User: Which surface of this bacterial peptidyl-prolyl cis-trans isomerase does the minibinder cover?

Target: MSKQVQFETTAGTIVIELDAERAPVTVANFLDYVKKGHYDGTIFHRVIKGFMIQGGGFEPGMKQKPTGEGIENEAKNGLRNQRYTLAMARTSDPHSASAQFFINTSDNGFLDNDRAQDGWGYAVFGKVVSGTEVVDLIERARTGRNGGHNDVPLEDVRIDRATEVV

Starting binder: EPEEEEEFEAKGKKYVFSIYEPPRKATKEAIEAIKEIVKEEPEELVKYSEDDELLGNLIPLRVEGYLFIVFLEEIEQ

Predicted structure:
């Protein structure tokens, strides 16, 4: 059985299916953060309508949560940045992903390994299998500037609990 | 499908950028407007892309209802 994680959010519940065969390092890392409770209380802190919703790095008030070392970028795994897939956020260093992830709300093929400008792109590791309507609701959130950050939902969209589904 | 890369200089620094268009073809006017925005204050846009573990050198910009994703990088001289 494929591994699944449930996000209980203030906008509703999202269930994601993880692809440990194609993205083994990424999935193991993601599950480690889930098991540690890292995602609990974090927000979707960056929402760009027509592109993606991003979370896993900040708590309310834009308080950044500490993370461990970055992982290798598994973007060569053949999975595409299609709508409702999950991929790891990272800095300009392709091997810098840790806890932050995004959910594609459009088909973002320019993020794929074979199309990305930096030659690496973004590693897809799973997909939404329940709650795409919740993802769409989050995508429509009103956003604004918060301190030095843009595209921040004006009202927090919080992950109350992230759990592995057995 | 990115546009061909374009290099430019601003305040003594060199930059390269590419524009990823939306699924529908953007107007020529919108494309030129994005290029002007990028060239006006590239330091601020680079800083935007580096402020938190976001999408690397990718900068989302919206003009005339189009969402453009801009790749922007400072070139060392």

Reply: A binder loop lies among the target's Phe51, Met52, Arg90, Phe102 and Tyr122. The binder's strands cover neighbouring Ile48, Phe110 and Gln117, and a helix reaches Arg46. Nothing here has been made or tested; all structures and binding effects are computed. Mutations are in the binder, their contact partners are in the target, and the parent is the best design so far.

User: Take Asp52 to Asn with Phe71 to Tyr. Loop residue Asp52 has no stable contact, and strand residue Phe71 rests on the target's Gln117. What is the computed effect on binding?

Reply: Enhanced binding is predicted, so this mutant becomes the parent. Asn52 packs against the target's His149, Tyr71 stays on Gln117, and the binder's Ser18 gains a hydrogen bond to Gln117. A neutral amide may settle more easily than a carboxylate, but either mutation could be responsible.

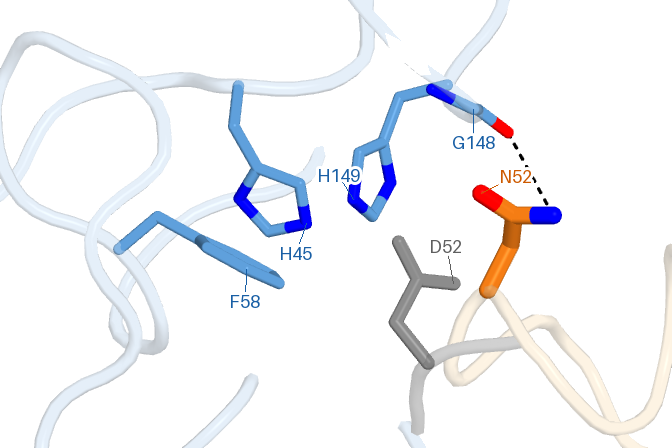
Asp52 to Asn near the target's Gly148 and His149, with the old side chain gray, the new one orange and target residues blue. The close-ups each come from a single predicted structure, whose polar contacts are dashed; the text counts only contacts that most of the models share.

User: Is predicted binding gained or reduced with Ile69 to Met and Tyr71 to Leu? On their shared strand, Ile69 touches the target's Phe51 and Phe110, and Tyr71 touches Gln117.

Reply: Greatly reduced, by prediction. The mutant cannot be placed reliably, so its contacts are unknown. Losing both a branched side chain and a ring may loosen this strand's fit.

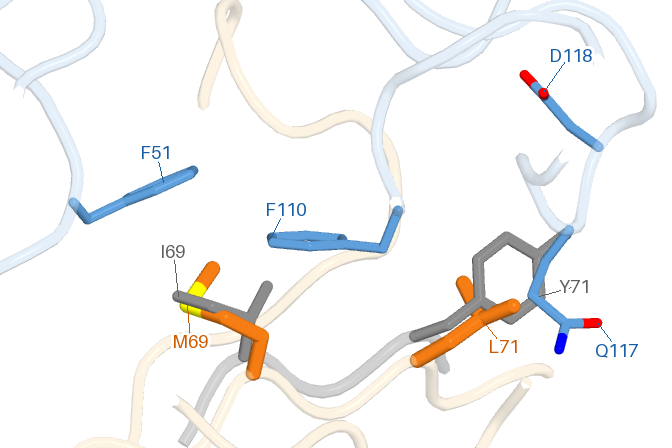
Ile69 to Met and Tyr71 to Leu, with the target's Phe51, Phe110 and Gln117.

User: Is Leu55 to Trp with Tyr71 to His expected to favour binding or disfavour it? Loop residue Leu55 packs on the target's Phe51 and Phe102, its backbone bonding to Tyr122; Tyr71 lies on Gln117.

Reply: The prediction disfavours it. Trp55 adds packing on Met52 and Tyr122 and a backbone bond to Arg90, while His71 hydrogen-bonds to Gln117. These added contacts don't explain the loss, though tryptophan may be too bulky here.

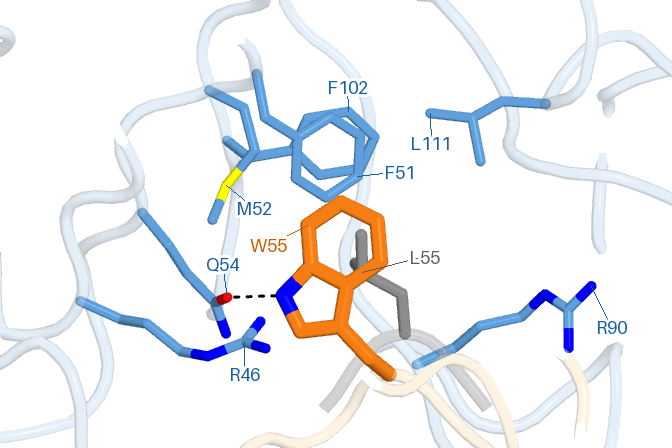
Leu55 to Trp among the target's Phe51, Met52 and Phe102.

User: Does Leu54 to Phe with Tyr71 to Arg compromise modelled binding relative to the parent? Loop residue Leu54 only grazes the target's Arg90, and Tyr71 contacts Gln117.

Reply: Yes, binding is predicted to suffer. Phe54 reaches Arg46, Phe51, Met52, Gln54 and Phe102, and Arg71 remains on Gln117. The contacts offer no clear cause, although every mutant so far without Tyr71 or Phe71 has fared worse.

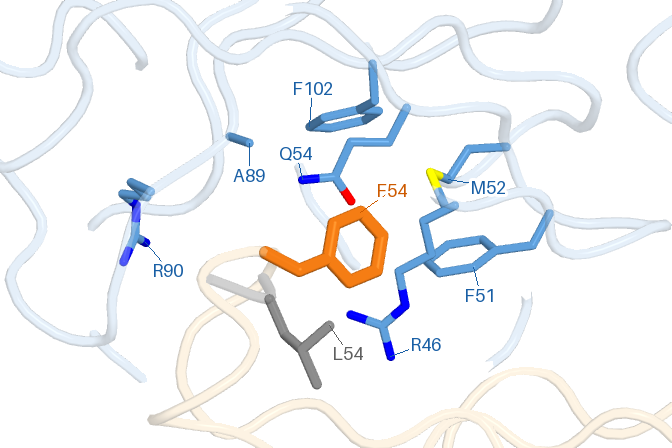
Leu54 to Phe near the target's Arg46, Phe51 and Phe102.

User: Is predicted binding lower or higher after Glu53 to Ala and Leu67 to Phe? The loop backbone at Glu53 bonds to the target's Gln54; strand residue Leu67 touches Ile48, Gly50 and Phe51.

Reply: Lower, as modelled. Ala53 keeps the backbone bond and touches Arg46, while Phe67 loses Gly50. Removing an acid near an arginine could cost something, as could a rigid ring's fit.

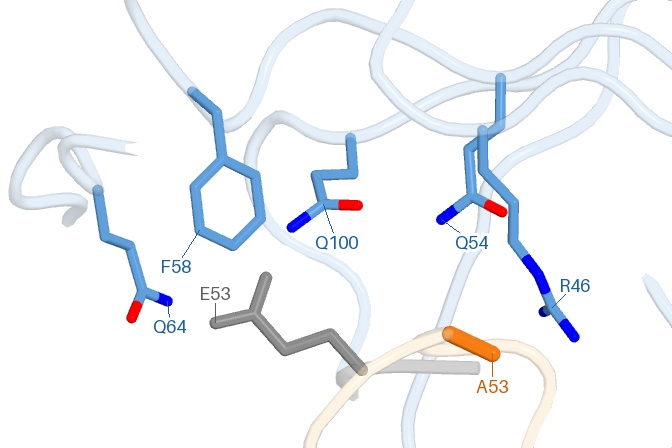
Glu53 to Ala beside the target's Arg46 and Gln54.

User: Would the mutant combining Tyr20 to Phe with Asn57 to His be predicted to bind better or worse? Strand residue Tyr20 packs on the target's Phe110 and Gln117 and hydrogen-bonds to the latter; loop residue Asn57 skims Ser92 and Tyr122.

Reply: Neither; predicted binding is about the same, and the parent stays. Phe20 keeps the packing without the hydrogen bond, and His57 rests on Ser92. The hydroxyl seems dispensable, unless the histidine compensates.

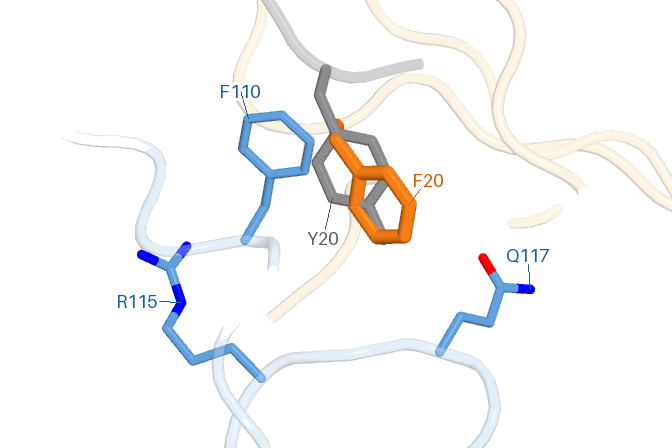
Tyr20 to Phe beside the target's Phe110 and Gln117.

User: Summarise the effect of Glu1 to Leu with Leu54 to Tyr. Terminal Glu1 brushes the target's Arg115, and Leu54 brushes Arg90.

Reply: Predicted binding is essentially unaltered, so neither is kept. Leu1 remains peripheral. Tyr54 packs on Ala89, Arg90, Thr91 and Gln100, with a backbone bond to Arg90, so a large ring apparently fits without clear benefit.

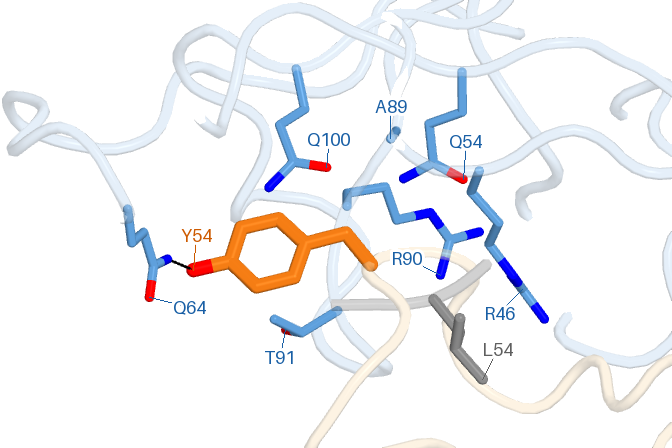
Leu54 to Tyr near the target's Ala89, Arg90, Thr91 and Gln100.

User: Is computed binding gained or reduced with Tyr48 to Ser? This helix residue hydrogen-bonds to the target's Arg46 and packs on Asn150.

Reply: Neither; the prediction hardly changes, and Tyr48 stays. Ser48 makes no lasting contact, which suggests the tyrosine contributes little in this parent.

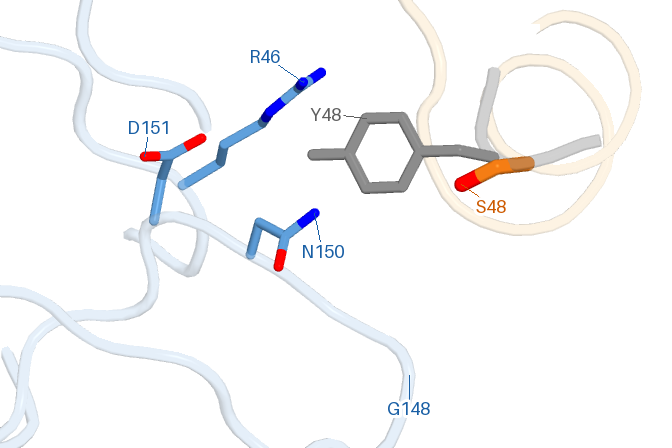
Tyr48 to Ser near the target's Arg46 and Asn150.

User: Is Ser18 to Ala with Tyr20 to Val expected to favour binding or disfavour it? Both strand residues hydrogen-bond to the target's Gln117, and Tyr20 packs on it and Phe110.

Reply: The prediction strongly favours it, making this the parent. Ala18 scarcely reaches Gln117, and Val20 keeps both packing partners. The binder's Pro2 now meets Gln117 and its Glu21 meets Phe110. Smaller side chains may let the sheet settle differently, but their separate effects are unknown.

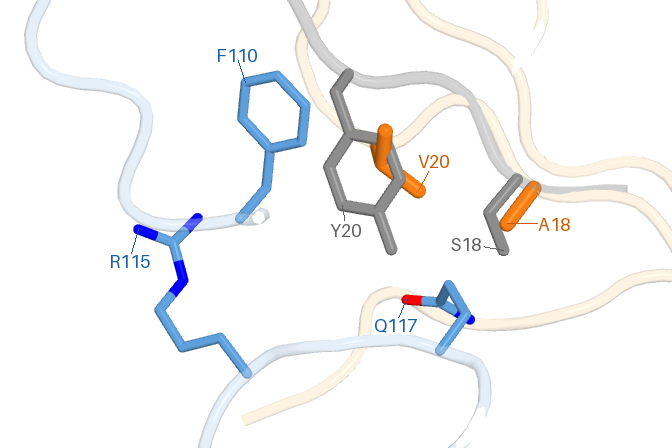
Ser18 to Ala and Tyr20 to Val, with the target's Phe110 and Gln117.

User: Does Glu53 to Trp with Gly56 to Ser compromise modelled binding? Glu53 now forms a salt bridge with the target's Arg46 and bonds to Gln54 and His149; Gly56, in the same loop, pairs backbones with Arg90.

Reply: Yes, severely, according to the prediction. Trp53 lies on Thr91 and Gln100, losing Arg46 and His149. Ser56 gives up Arg90 for Thr91, Ser92 and Tyr122. The missing salt bridge is a plausible cause, consistent with the earlier Ala53 mutant.

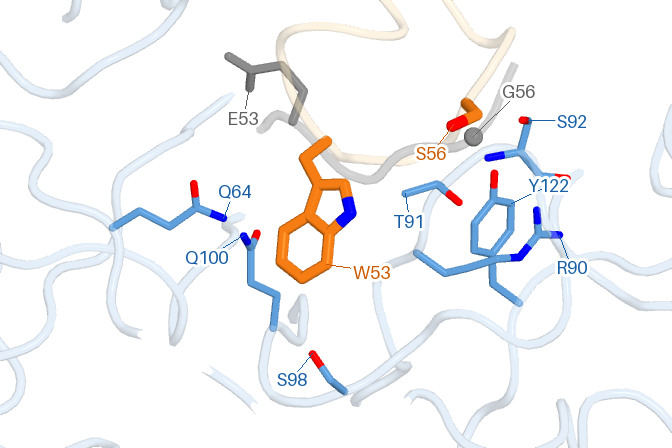
Glu53 to Trp and Gly56 to Ser, with the target's Thr91, Ser92 and Gln100.

User: Is predicted binding lower or higher after Glu5 to Lys and Tyr48 to Phe? Loop residue Glu5 hydrogen-bonds to the target's Gln117; Tyr48 packs on His149 and Asn150, bonding to the latter's backbone.

Reply: It is expected to be lower. Lys5 still contacts Gln117, but the binder's Pro2 and Glu3 let go of it. Phe48 shifts to Gly148 and His149. Since Ser48 was tolerated earlier, the charge reversal is the likelier, though unproven, cause.

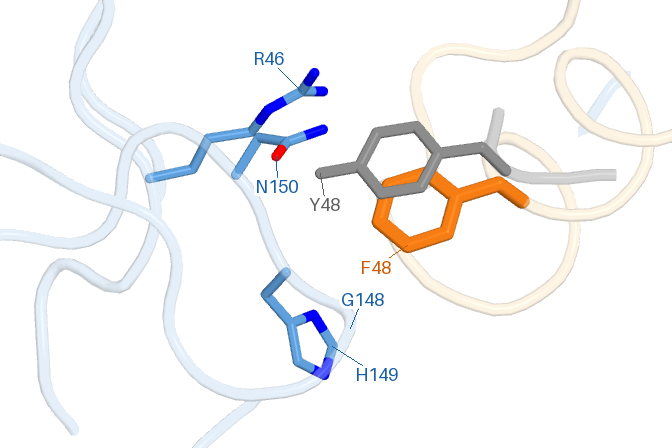
Tyr48 to Phe near the target's Gly148, His149 and Asn150.

User: Would the Gly56 to Pro mutant be predicted to bind better or worse? The glycine's backbone hydrogen-bonds to that of the target's Arg90.

Reply: Better, in the prediction, and it becomes the parent. Pro56 loses that bond but packs on Thr91 and Ser92, while the binder's Pro2 and Glu3 engage Arg115. Ser56 also reached those two residues, so proline's advantage may lie in stiffening the loop.

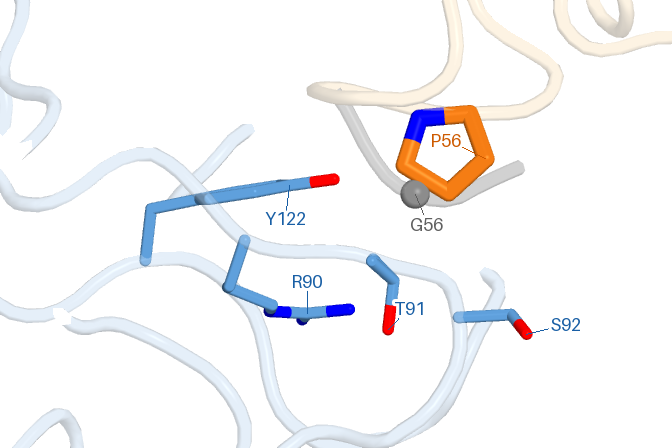
Gly56 to Pro beside the target's Arg90, Thr91 and Ser92.

User: What is the consequence of Val20 to Tyr with Leu54 to Gly? Val20 touches the target's Phe110 and Gln117. Leu54 now packs on Ala89, Arg90, Thr91 and Gln100, its backbone bonding to Arg46.

Reply: Enhanced binding is predicted, and both are carried forward. Tyr20 regains its hydrogen bond to Gln117, and the binder's Ala18 packs there too. Gly54 pairs backbones with Arg90, perhaps helped by glycine's flexibility. Tyrosine's return also cautions against crediting Val20 for the earlier gain.

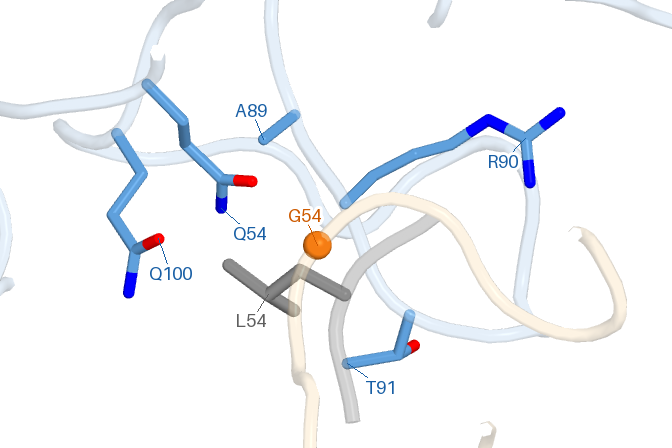
Leu54 to Gly near the target's Ala89, Arg90 and Thr91.

User: Is predicted binding gained or reduced with Tyr48 to Lys and Asp51 to Gln? On the helix, Tyr48 bonds to the target's Arg46 and Asp151 and touches Asn150. Asp51 forms a salt bridge with Arg145 and a backbone bond to His149.

Reply: Reduced, as computed. Neither replacement holds a contact, and the binder's N-terminus loses its hold around Arg115. Removing an acid and adding a base probably suits the nearby arginines poorly.

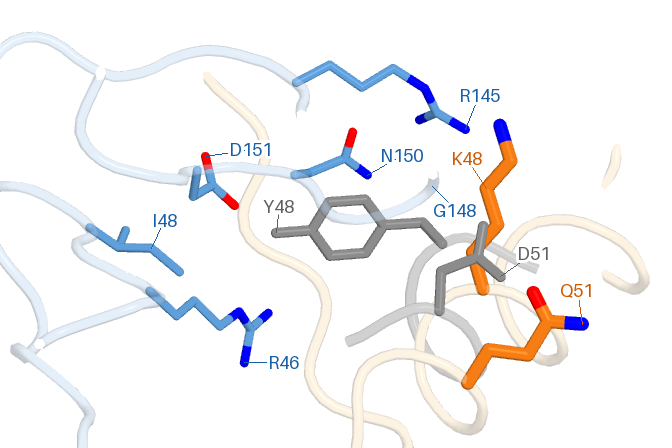
Tyr48 to Lys and Asp51 to Gln, with the target's Arg46, Arg145 and Asp151.

User: Is Gly54 to Asp with Pro60 to Val expected to favour binding or disfavour it? Gly54 bonds to the backbone of the target's Arg90, and strand residue Pro60 sits on Ile48.

Reply: It is strongly disfavoured in the prediction. Asp54 trades Arg90 for a salt bridge with Arg46, Val60 stays on Ile48, and N-terminal contacts disappear. Either mutation may shift the binder at a cost the salt bridge cannot repay.

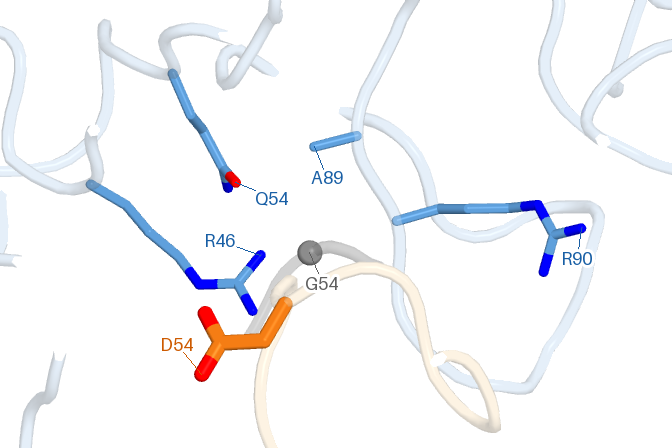
Gly54 to Asp near the target's Arg46 and Arg90.

User: Does Pro2 to Val with Asp51 to Glu compromise modelled binding? N-terminal Pro2 rests on the target's Arg115, while Asp51 holds Arg145 and His149.

Reply: Yes, the predicted loss is large. Val2 has no stable partner, and the binder's Glu1 and Glu3 lose their backbone bonds. Glu51 keeps the salt bridge but not His149, so length may matter as well as charge.

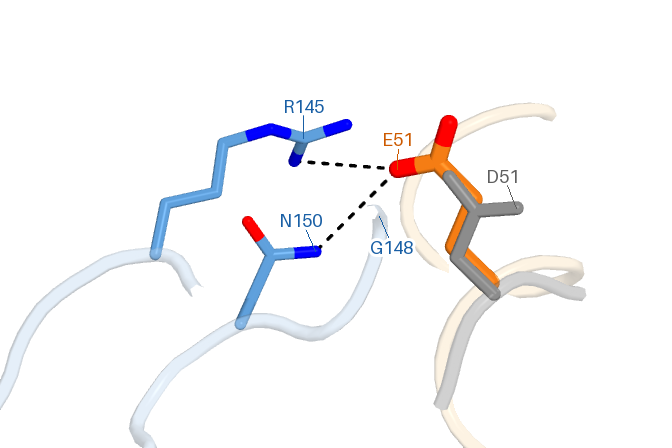
Asp51 to Glu beside the target's Arg145.

User: Is computed binding lower or higher after Gly54 to Glu and Pro60 to Met? The originals contact the target's Arg90 and Ile48, respectively.

Reply: Far lower, by prediction, with no dependable bound structure. As with Asp54 and Val60, the cause could be an acid in the loop, the missing proline, or both.

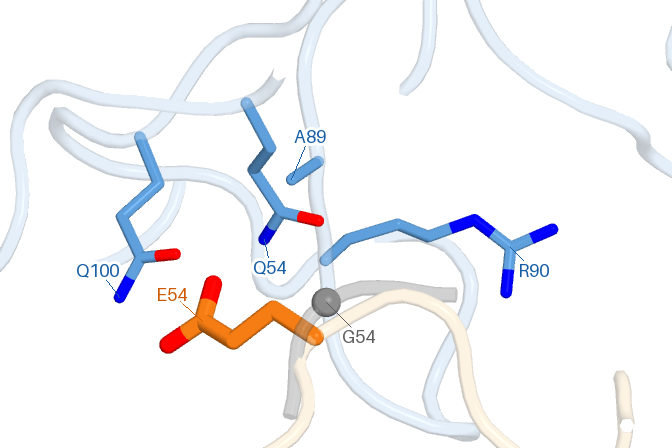
Gly54 to Glu near the target's Ala89, Arg90 and Gln100.

User: Would the mutant combining Pro2 to Val with Asn52 to Gln be predicted to bind better or worse? Pro2 touches the target's Arg115; Asn52 packs on Arg46 and Asn150, bonding to the latter's backbone.

Reply: Worse than the parent, as modelled. Val2 again makes no steady contact, and the longer Gln52 keeps Arg46 but swaps Asn150 for Gly148. Both Val2 mutants fare poorly, suggesting that proline helps position the terminus, though neither isolates it.

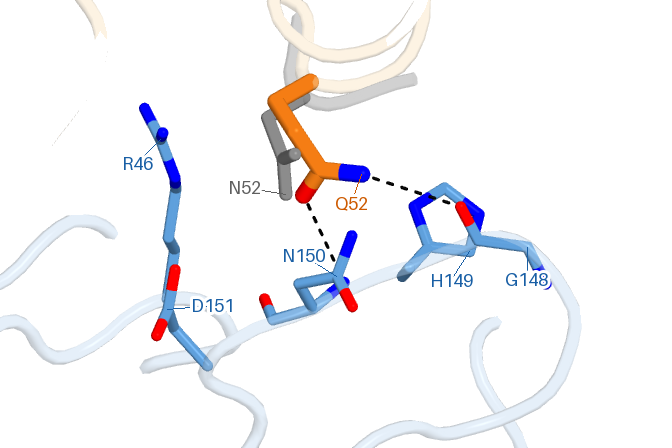
Asn52 to Gln near the target's Arg46, Gly148 and Asn150.

User: Which design is best overall, and what does this target want?

Reply: The best carries Ser18 to Ala, Asp52 to Asn, Leu54 to Gly, Gly56 to Pro and Phe71 to Tyr. It is predicted to bind far better than the start, with a confidently modelled interface.

Final binder: EPEEEEEFEAKGKKYVFAIYEPPRKATKEAIEAIKEIVKEEPEELVKYSEDNEGLPNLIPLRVEGYLFIVYLEEIEQ

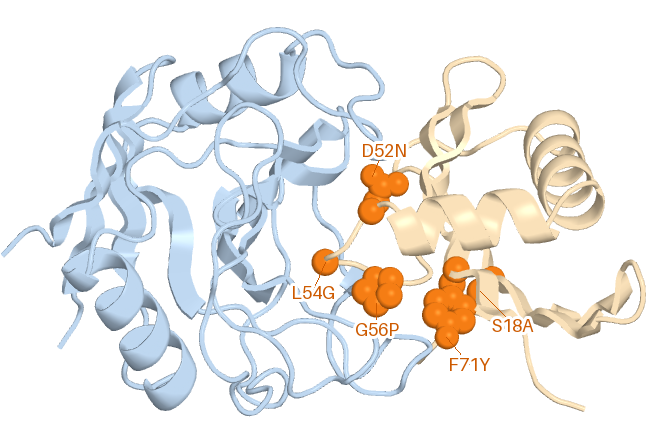
The final complex, with the target pale blue, the binder pale orange and side chains that differ from the start as orange spheres.

The predictions favour a compact binder loop: Asn52 against the target's Arg46 and Asn150, Glu53 retained, Gly54 pairing with Arg90, hydrophobic Leu55 among Met52, Phe102, Leu111 and Tyr122, and Pro56 on Thr91 and Ser92. Of the retained mutations, only Pro56 shows its benefit alone.

On the binder's strands, they favour nonpolar Pro60, Leu67 and Ile69 over the target's patch of Ile48, Gly50, Phe51 and Phe110, with small Ala18 and aromatic Tyr71 at Gln117. Binder position 20 accepts a ring or valine. At the edges, the binder's short, acidic Asp51 suits the target's Arg145, and its Pro2 suits Arg115.

They discourage tryptophan at binder positions 53 or 55, acids at 54, longer side chains at 51 or 52, lysine at 5 or 48, and replacing Pro2 or Pro60, although each of these warnings rests on paired mutations.